User: The target is a VOC domain-containing protein: MTAILDHIGLNVSDLELSLNFYCTHFGFSERKRFKASDSQDGLLGLNGVNAQIAFLENDGISLELKEYSSPPNTNVNPSSSIHDVGLAHLCFQIENIDDWYSTLSGDIEFISSPLPVASGAKIANLRDPDGNIIELVERP

The starting design is a 90-residue minibinder: GERAFRFSGRSFLGLPWRMMFRMRLDARRLVRGEISMSEEEIRREYEEAEAELRRSASGLSEEELEARLASLRRSYDRALAAKAAADRRR

Predicted starting complex, target first:
């Protein structure tokens, strides 16, 4: 019996904003979009579900972005720390990480400028529009 | 993956989207106490982004423009909430 990672789910406060962010910067393409209704209440353990969902794909990786309009999302933590317990980050391998930083750091929150690590890679962490952590790695 | 992310920091992210990301960044910084902004400064940032979005709207359907304006308004509302939270801490 074999399990295969099918997708990663990310709850977002604004689907259009996050779609633009991930598709523009991380090479994703929107593959499908649909709504979830309260028919999914039992599945999700919620009451009054109303959500928009988009699936994005990049080179075999599927990302599900979900925006709930109901129930209201009251657990938003804009002060979250990179070391908070839970799913920590998505990591993307990129080229020219210093150019990435210089181009984007005025509008996108980078935790630091790119820094070298022992392996010879350069790494920087940034936050998406909801503060979710994204790690960038440039390998030698 | 090798070809997946040959990003040169693509500056093709349109200016209205960059302004909206900036508003989200500013909101987080407000809550953390790293910056201070008045409601008027937040409103001006929103108004500038709206004007830019409308200037950049050629090629968008009416529905696409409305969705982006709604998204911008949500970013603005979040920034106002961040200011209110920051003010309660002082």
């Amino acid at each position: 019996m074999t399990a295969i990672l099918d997708h990663i789910g990310l709850n977002v406060s604004d689907l259009e904003l996050s779609l633009n962010f991930y598709c523009t910067h991380f090479g994703f393409s929107e593959r499908k979009r649909f709504k979830a209704s309260d028919s999914q209440d039992g599945l999700l353990g919620l009451n009054g579900v109303n959500a928009q969902i988009a699936f994005l794909e990049n080179d075999g990786i599927s990302l599900e972005l979900k925006e709930y309009s109901s129930p209201p999302n009251t657990n938003v933590n804009p002060s979250s720390s990179i070391h908070d317990v839970g799913l920590a980050h998505l990591c993307f391998q990129i080229e020219n990480i210093d150019d990435w930083y210089s181009t984007l750091s005025g509008d996108i929150e980078f935790i630091s400028s790119p820094l070298p690590v022992a392996s010879g890679a350069k790494i920087a962490n940034l936050r998406d529009p909801d503060g979710n952590i994204i790690e960038l790695v440039e390998r030698p | 993956g090798e070809r997946a992310f040959r990003f040169s920091g693509r500056s093709f992210l349109g200016l209205p989207w960059r302004m909206m990301f900036r508003m989200r960044l500013d909101a987080r910084r407000l809550v953390r106490g790293e910056i201070s902004m008045s409601e008027e400064e937040i409103r001006r940032e929103y108004e500038e982004a709206e004007a830019e979005l409308r200037r950049s709207a050629s090629g968008l359907s009416e529905e696409e423009l409305e969705a982006r304006l709604a998204s911008l308004r949500r970013s603005y509302d979040r920034a106002l909430a961040a200011k209110a939270a920051a003010d309660r801490r002082r």

How does it sit?

Model: Every structure and outcome here is computed, not measured. The binder's first helix lays Trp17, Met20 and Phe21 around the target's Leu17, while its arginines pair with the target's Asp107, Glu109 and Asp130. Its opening loop adds hydrophobic packing, and its third helix reaches the target's Asp14.

User: Are arginine in place of Trp17 and methionine in place of Ser71 gain-of-affinity mutations?

Model: Trp17 lies against the target's Glu16, Leu17 and Asn20; Ser71 hydrogen-bonds to its Asp14. No, predicted affinity falls sharply. No reliable pose emerges, and losing either contact could be responsible.

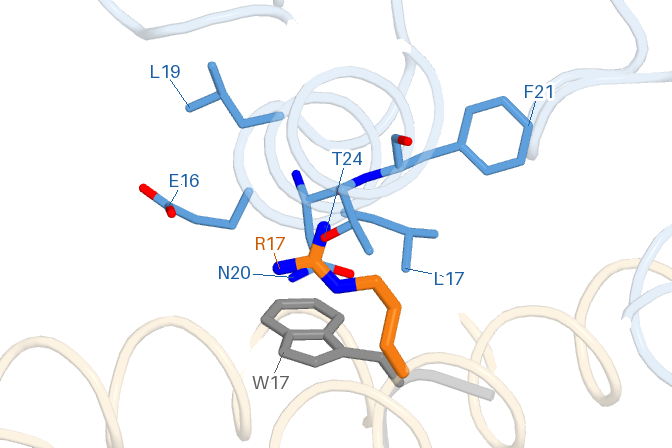
Arginine (orange) in place of Trp17 (gray), overlaid on the earlier pose, with target residues including Glu16, Leu17 and Asn20 in blue. In every panel, a dashed line is a polar contact in that particular model; some don't hold up in repeat predictions, and the text doesn't count them.

User: What do tyrosine in place of Arg3 and tryptophan in place of Arg24 do to affinity?

Model: These arginines pair with the target's Asp59 and Asp130, respectively. Predicted affinity drops greatly. The binder's placement becomes uncertain, perhaps because neutral rings cannot form those salt bridges.

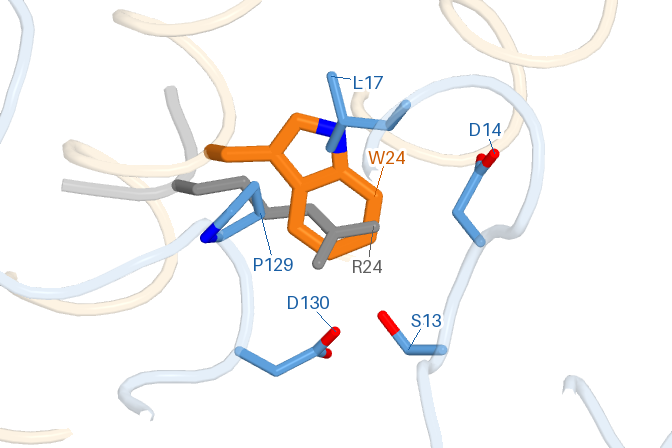
Tryptophan in place of Arg24, with the target's Ser13, Leu17 and Asp130.

User: Do tyrosine in place of Arg22 and isoleucine in place of Ser71 push affinity up or down?

Model: Arg22 pairs with the target's Asp107, and Ser71 bonds to its Asp14. Far down, in the prediction. No convincing pose remains, plausibly because both acids lose a partner.

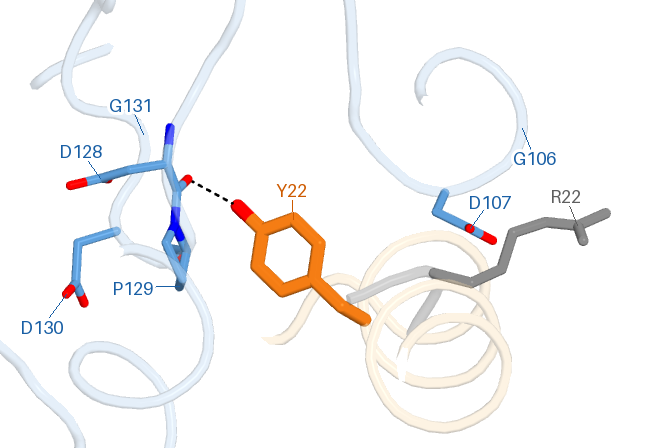
Tyrosine in place of Arg22, with the target's Gly106 and Asp107.

User: Do alanine in place of Val31 and methionine in place of Arg78 gain affinity?

Model: Val31 rests on the target's Pro78; Arg78, in the third helix, grazes the target's Ser13, Val76 and Asp130. Yes, predicted affinity improves, making this the running best. Ala31 keeps the proline contact, and Met78 brushes the serine and valine. Such similar contacts leave the gain unexplained.

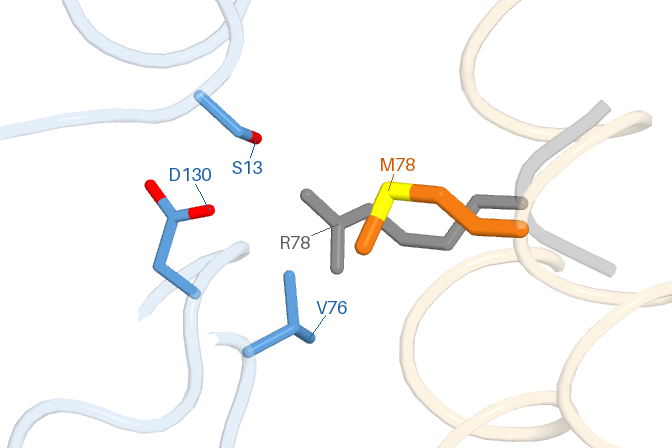
Methionine in place of Arg78, with the target's Ser13, Val76 and Asp130.

User: Building on that, what do arginine in place of Ser75 and phenylalanine in place of Met78 do?

Model: Ser75 skims the target's Leu17, and Met78 its Ser13 and Val76. Modelled affinity falls steeply. There is no dependable pose; this face of the third helix may lack room for these bulky groups.

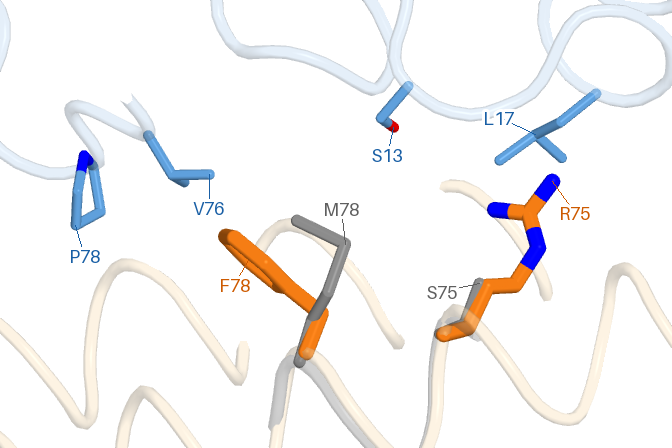
Arginine in place of Ser75 and phenylalanine in place of Met78, overlaid on the earlier pose, with the target's Ser13, Leu17 and Val76.

User: Up or down with leucine in place of Trp17 and histidine in place of Arg74?

Model: Trp17 covers the target's Glu16, Leu17 and Asn20; Arg74 pairs with its Asp14. Far down, as computed. The pose shifts, with the leucine reaching only the target's Asn20 and His74 bonding to the backbone of the target's Ser13. Reduced packing and the lost salt bridge may both matter.

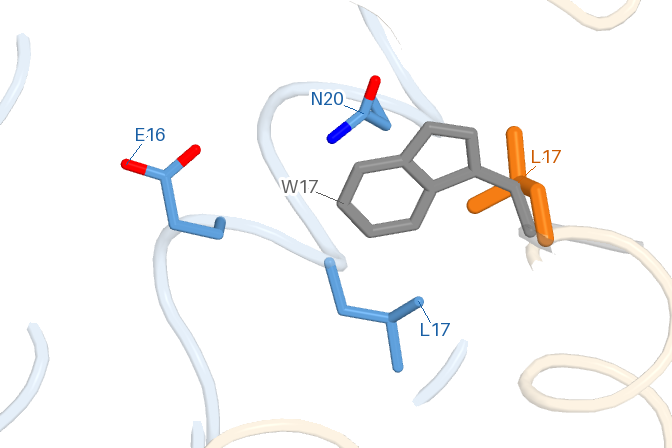
Leucine in place of Trp17, with the target's Glu16, Leu17 and Asn20.

User: Are lysine in place of Arg18 and asparagine in place of Ser75 a gain?

Model: Arg18 pairs with the target's Asp107; Ser75 grazes its Leu17. No, predicted affinity declines. Lys18 keeps the salt bridge and Asn75 brushes the target's Asp14 and Leu17, so the contacts offer no clear cause.

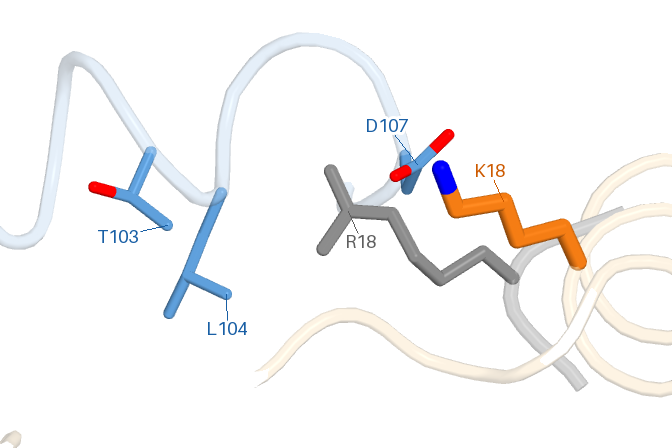
Lysine in place of Arg18, with the target's Thr103, Leu104 and Asp107.

User: What happens with glutamine in place of Arg3, leucine in place of Met20 and histidine in place of Phe21?

Model: Arg3 now just grazes the target's Asp59. Met20 meets the target's Leu17, and the binder's Phe21 covers the target's Leu17, Phe21, Ile108 and Pro129. Predicted affinity stays about level. Gln3 disengages, Leu20 hardly reaches, and His21 covers less but hydrogen-bonds to the target's Asn20, perhaps compensating. The mutations are not kept.

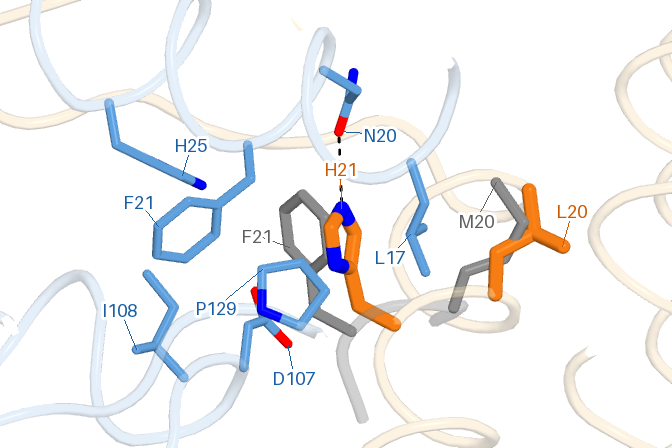
Histidine in place of Phe21 and leucine in place of Met20, with the target's Leu17, Asn20 and Phe21.

User: Which way do tyrosine in place of Trp17 and lysine in place of Arg32 push affinity?

Model: Trp17 spans the target's Glu16, Leu17 and Asn20; Arg32 touches its Ser79 and pairs with its Glu109. Down, by prediction. The contacts with both glutamates disappear, suggesting that the smaller replacements lack reach.

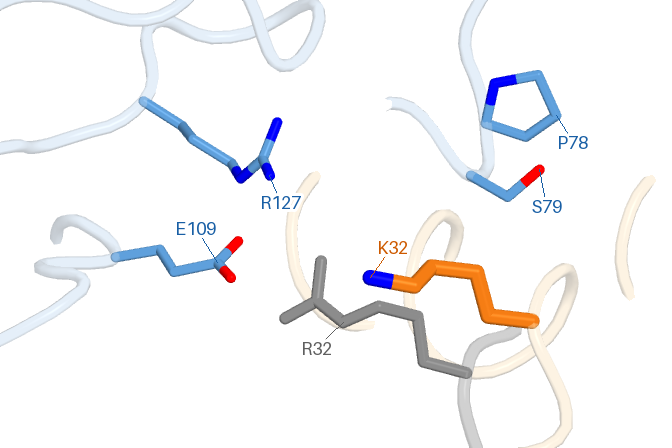
Lysine in place of Arg32, with the target's Ser79 and Glu109.

User: Is there a gain from lysine in place of Arg22 and methionine in place of Arg32?

Model: Arg22 engages the target's Gly106 backbone and Asp107; Arg32 pairs with its Glu109. No, expected affinity falls. Lys22 makes no lasting contact, Met32 lies on the target's Pro78, and the binder's Arg28 loses its hydrogen bonds to the target backbone. A weakened polar network is the likely cause.

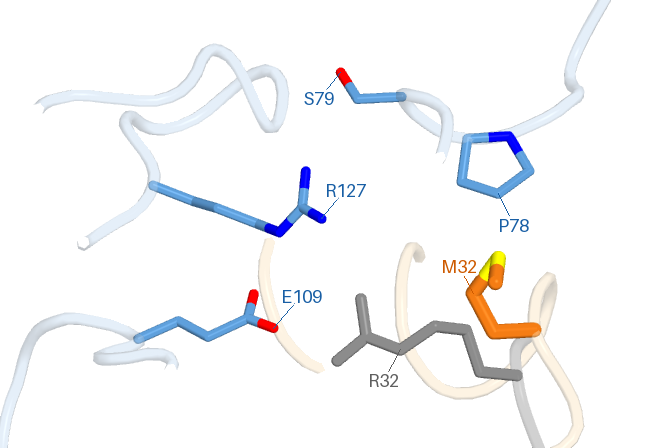
Methionine in place of Arg32, with the target's Pro78, Ser79 and Glu109.

User: What does threonine in place of both Arg10 and Arg28 do?

Model: Arg10, in the loop, has no steady partner. Arg28 pairs with the target's Glu109 and hydrogen-bonds to its backbone at Asp128 and Pro129. Predicted affinity plunges. No trustworthy pose remains, and short, neutral threonine probably cannot do Arg28's work, though this round does not isolate it.

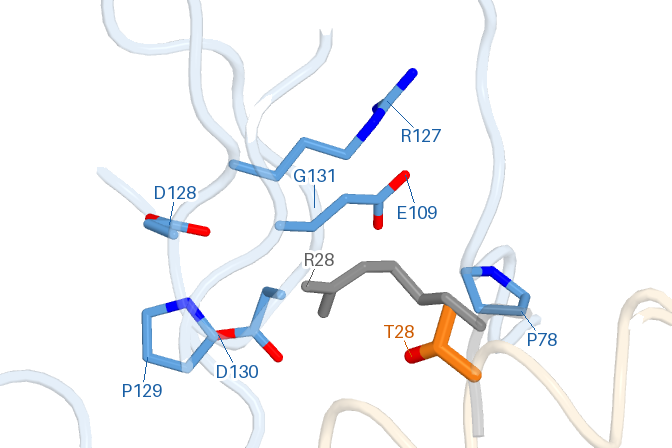
Threonine in place of Arg28, with the target's Glu109, Asp128 and Pro129.

User: Do glycine in place of Leu13 and leucine in place of Phe21 move affinity up or down?

Model: Leu13, in the loop, has no stable contact in the running best; the binder's Phe21 covers the target's Leu17, Phe21, Ile108 and Pro129. Up, in the prediction, and both carry forward. Leu21 holds the same patch, Gly13 brushes the target's Asn20 and Thr24, and the pose shifts, bringing the binder's Phe12 onto that asparagine. A smaller hydrophobic group or a more flexible loop may allow a better fit.

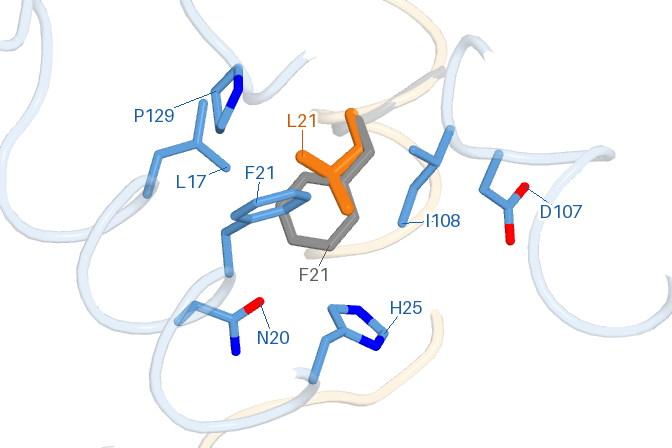
Leucine in place of Phe21, with the target's Leu17, Phe21, Ile108 and Pro129.

User: Are proline in place of Trp17 and tyrosine in place of Arg28 gain-of-affinity mutations?

Model: Trp17 still covers the patch around the target's Leu17, and Arg28 holds the target's Glu109 and nearby backbone. No, computed affinity is far lower. The pose is unresolved. Proline may disturb the first helix, and tyrosine cannot supply arginine's charge.

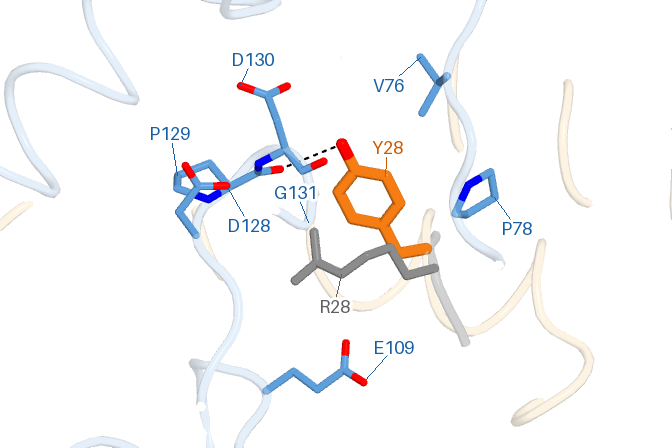
Tyrosine in place of Arg28, with the target's Glu109, Asp128 and Pro129.

User: What comes of lysine in place of Glu45, leucine in place of Ala79 and glutamate in place of Ala85?

Model: These sit in the second and third helices, without steady target contacts. Predicted affinity rises, giving a new running best. The replacements make none either, and the binder's Arg28 loses its bond to the target's Asp128 backbone, so the interface does not explain the gain.

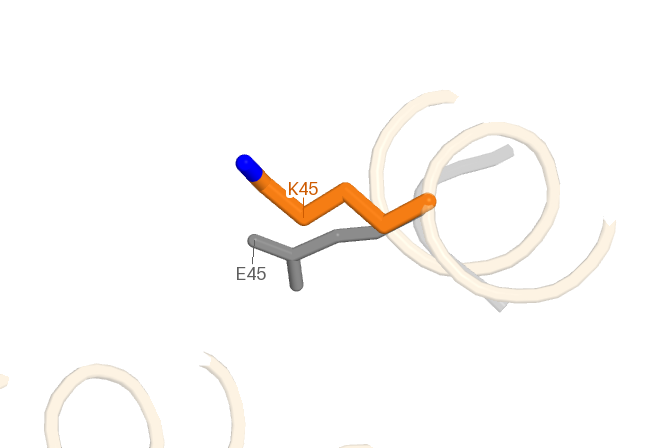
Lysine in place of Glu45, with no target residue close enough to draw.

User: Up or down with asparagine in place of Phe12 and lysine in place of Arg74?

Model: Phe12 leans on the target's Asn20 and Thr24; Arg74 pairs with its Asp14. Up, as modelled, and both are kept. Asn12 retains the threonine contact, while Lys74 still touches the aspartate but pairs with the target's Glu67. The binder's Ala4 also settles against the target's Gln93, Ile94 and Glu95. Either the new pairing or the closer loop could help.

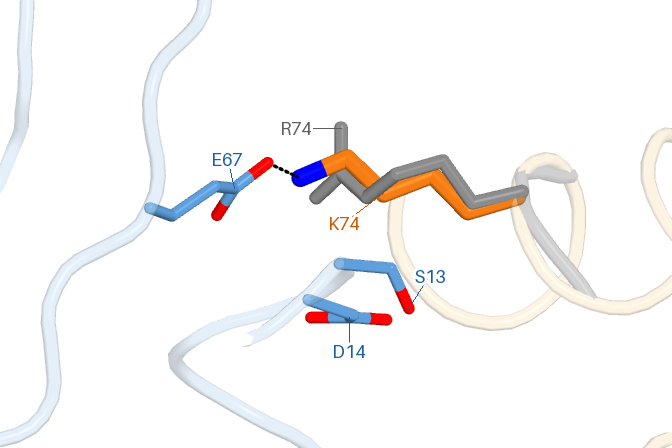
Lysine in place of Arg74, with the target's Ser13, Asp14 and Glu67.

User: Do isoleucine in place of Met20 and tryptophan in place of Ala31 bring a gain?

Model: Met20 touches the target's Leu17, and Ala31 its Pro78. No, predicted affinity decreases. Both contacts survive, but the binder shifts and its Ala4 loses its packing. Tryptophan's bulk or isoleucine's branching may disturb the fit.

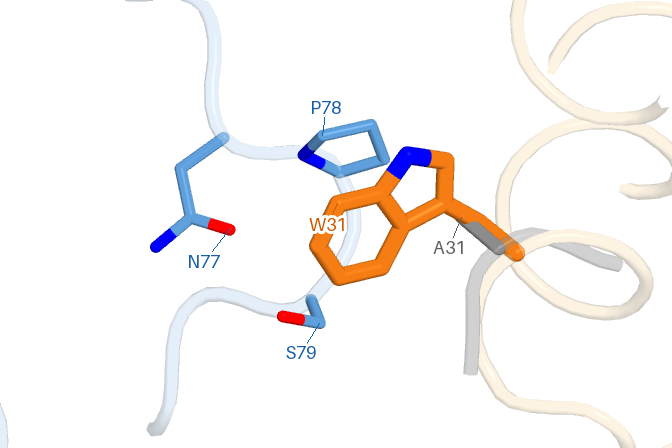
Tryptophan in place of Ala31, with the target's Asn77, Pro78 and Ser79.

User: What do alanine in place of Arg6 and leucine in place of Met20 do?

Model: Arg6 pairs with the target's Glu95; Met20 rests on its Leu17. They reduce predicted affinity. Leu20 keeps its contact, but Ala6 has none and the binder's Ala4 loses its packing, suggesting that the salt bridge helps secure the loop.

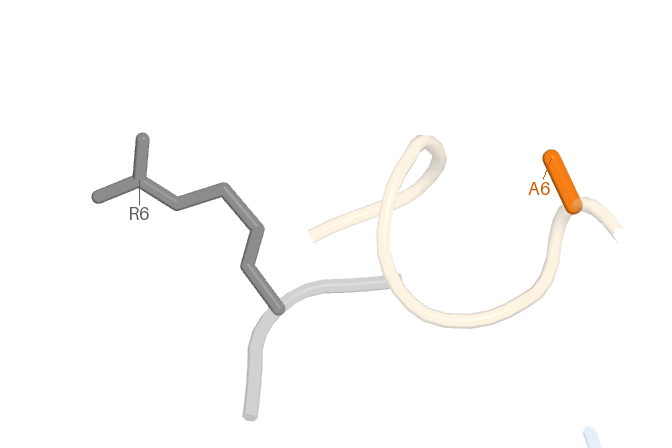
Alanine in place of Arg6, with the old binder overlaid on the new pose and no target residue close enough to draw.

User: Which way does affinity go with tyrosine in place of Arg3, methionine in place of Arg24 and isoleucine in place of Leu25?

Model: Arg3 pairs with the target's Asp59, Arg24 engages its Ser13, Leu17 and Asp130, and Leu25 meets its Ile108 and Glu109. Neither direction, it seems from the prediction, so the running best stands. Tyr3 and Ala4 disengage, while Ile25 keeps leucine's contacts. Met24 meets the target's Pro129 and Arg28 regains its bond to the target's Asp128, possibly offsetting the lost salt bridges. Since the same Tyr3 mutation is tolerated here, its earlier steep loss more likely reflects the accompanying tryptophan's bulk than missing charge.

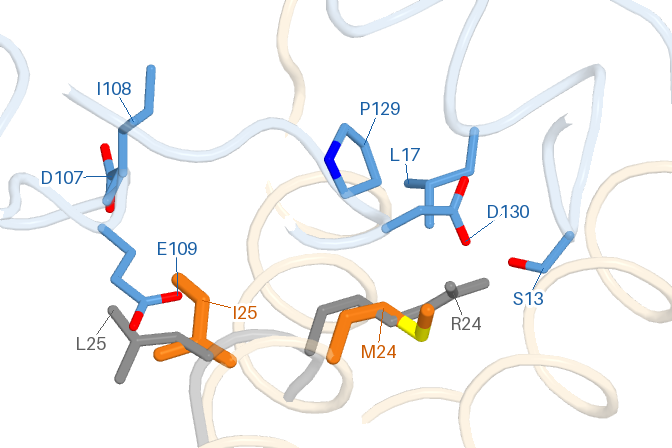
Methionine in place of Arg24 and isoleucine in place of Leu25, with the target's Ile108, Glu109, Pro129 and Asp130.

User: Which design is best overall?

Model: The one carrying Asn12, Gly13, Leu21, Ala31, Lys45, Lys74, Met78, Leu79 and Glu85. Its interface is confidently modelled, and it is predicted to bind far better than the start: GERAFRFSGRSNGGLPWRMMLRMRLDARRLARGEISMSEEEIRRKYEEAEAELRRSASGLSEEELEARLASLRKSYDMLLAAKAEADRRR

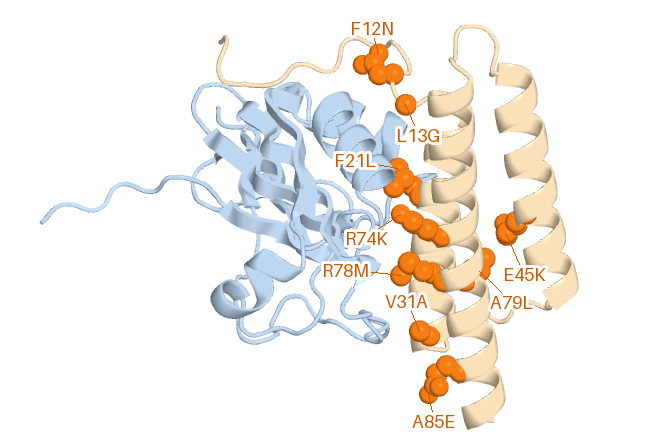
The final complex, with the target pale blue, the binder pale orange and side chains that differ from the start as orange spheres.

User: What does this target want from a binder?

Model: The predictions favor a hydrophobic helix face bordered by positive charges, though mutations made together leave individual roles uncertain. Around the target's Leu17 and Ile108, they favor the binder's broad Trp17 ring alongside Met20, Leu21 and an aliphatic residue at 25. Arginines at binder positions 18, 22, 28 and 32 suit the target's Asp107 and Glu109, with Arg28 also bonding to target backbone.

At the edges, the binder's Phe5 and Phe7 cover the target's Trp100, Arg6 pairs with the target's Glu95, and Ser71 and Lys74 serve the target's Asp14 and Glu67.

The predictions discourage replacing the binder's Trp17, Arg28 or Ser71, trading arginine for lysine at 18, 22 or 32, and putting large aromatic rings at 24, 31 or 78.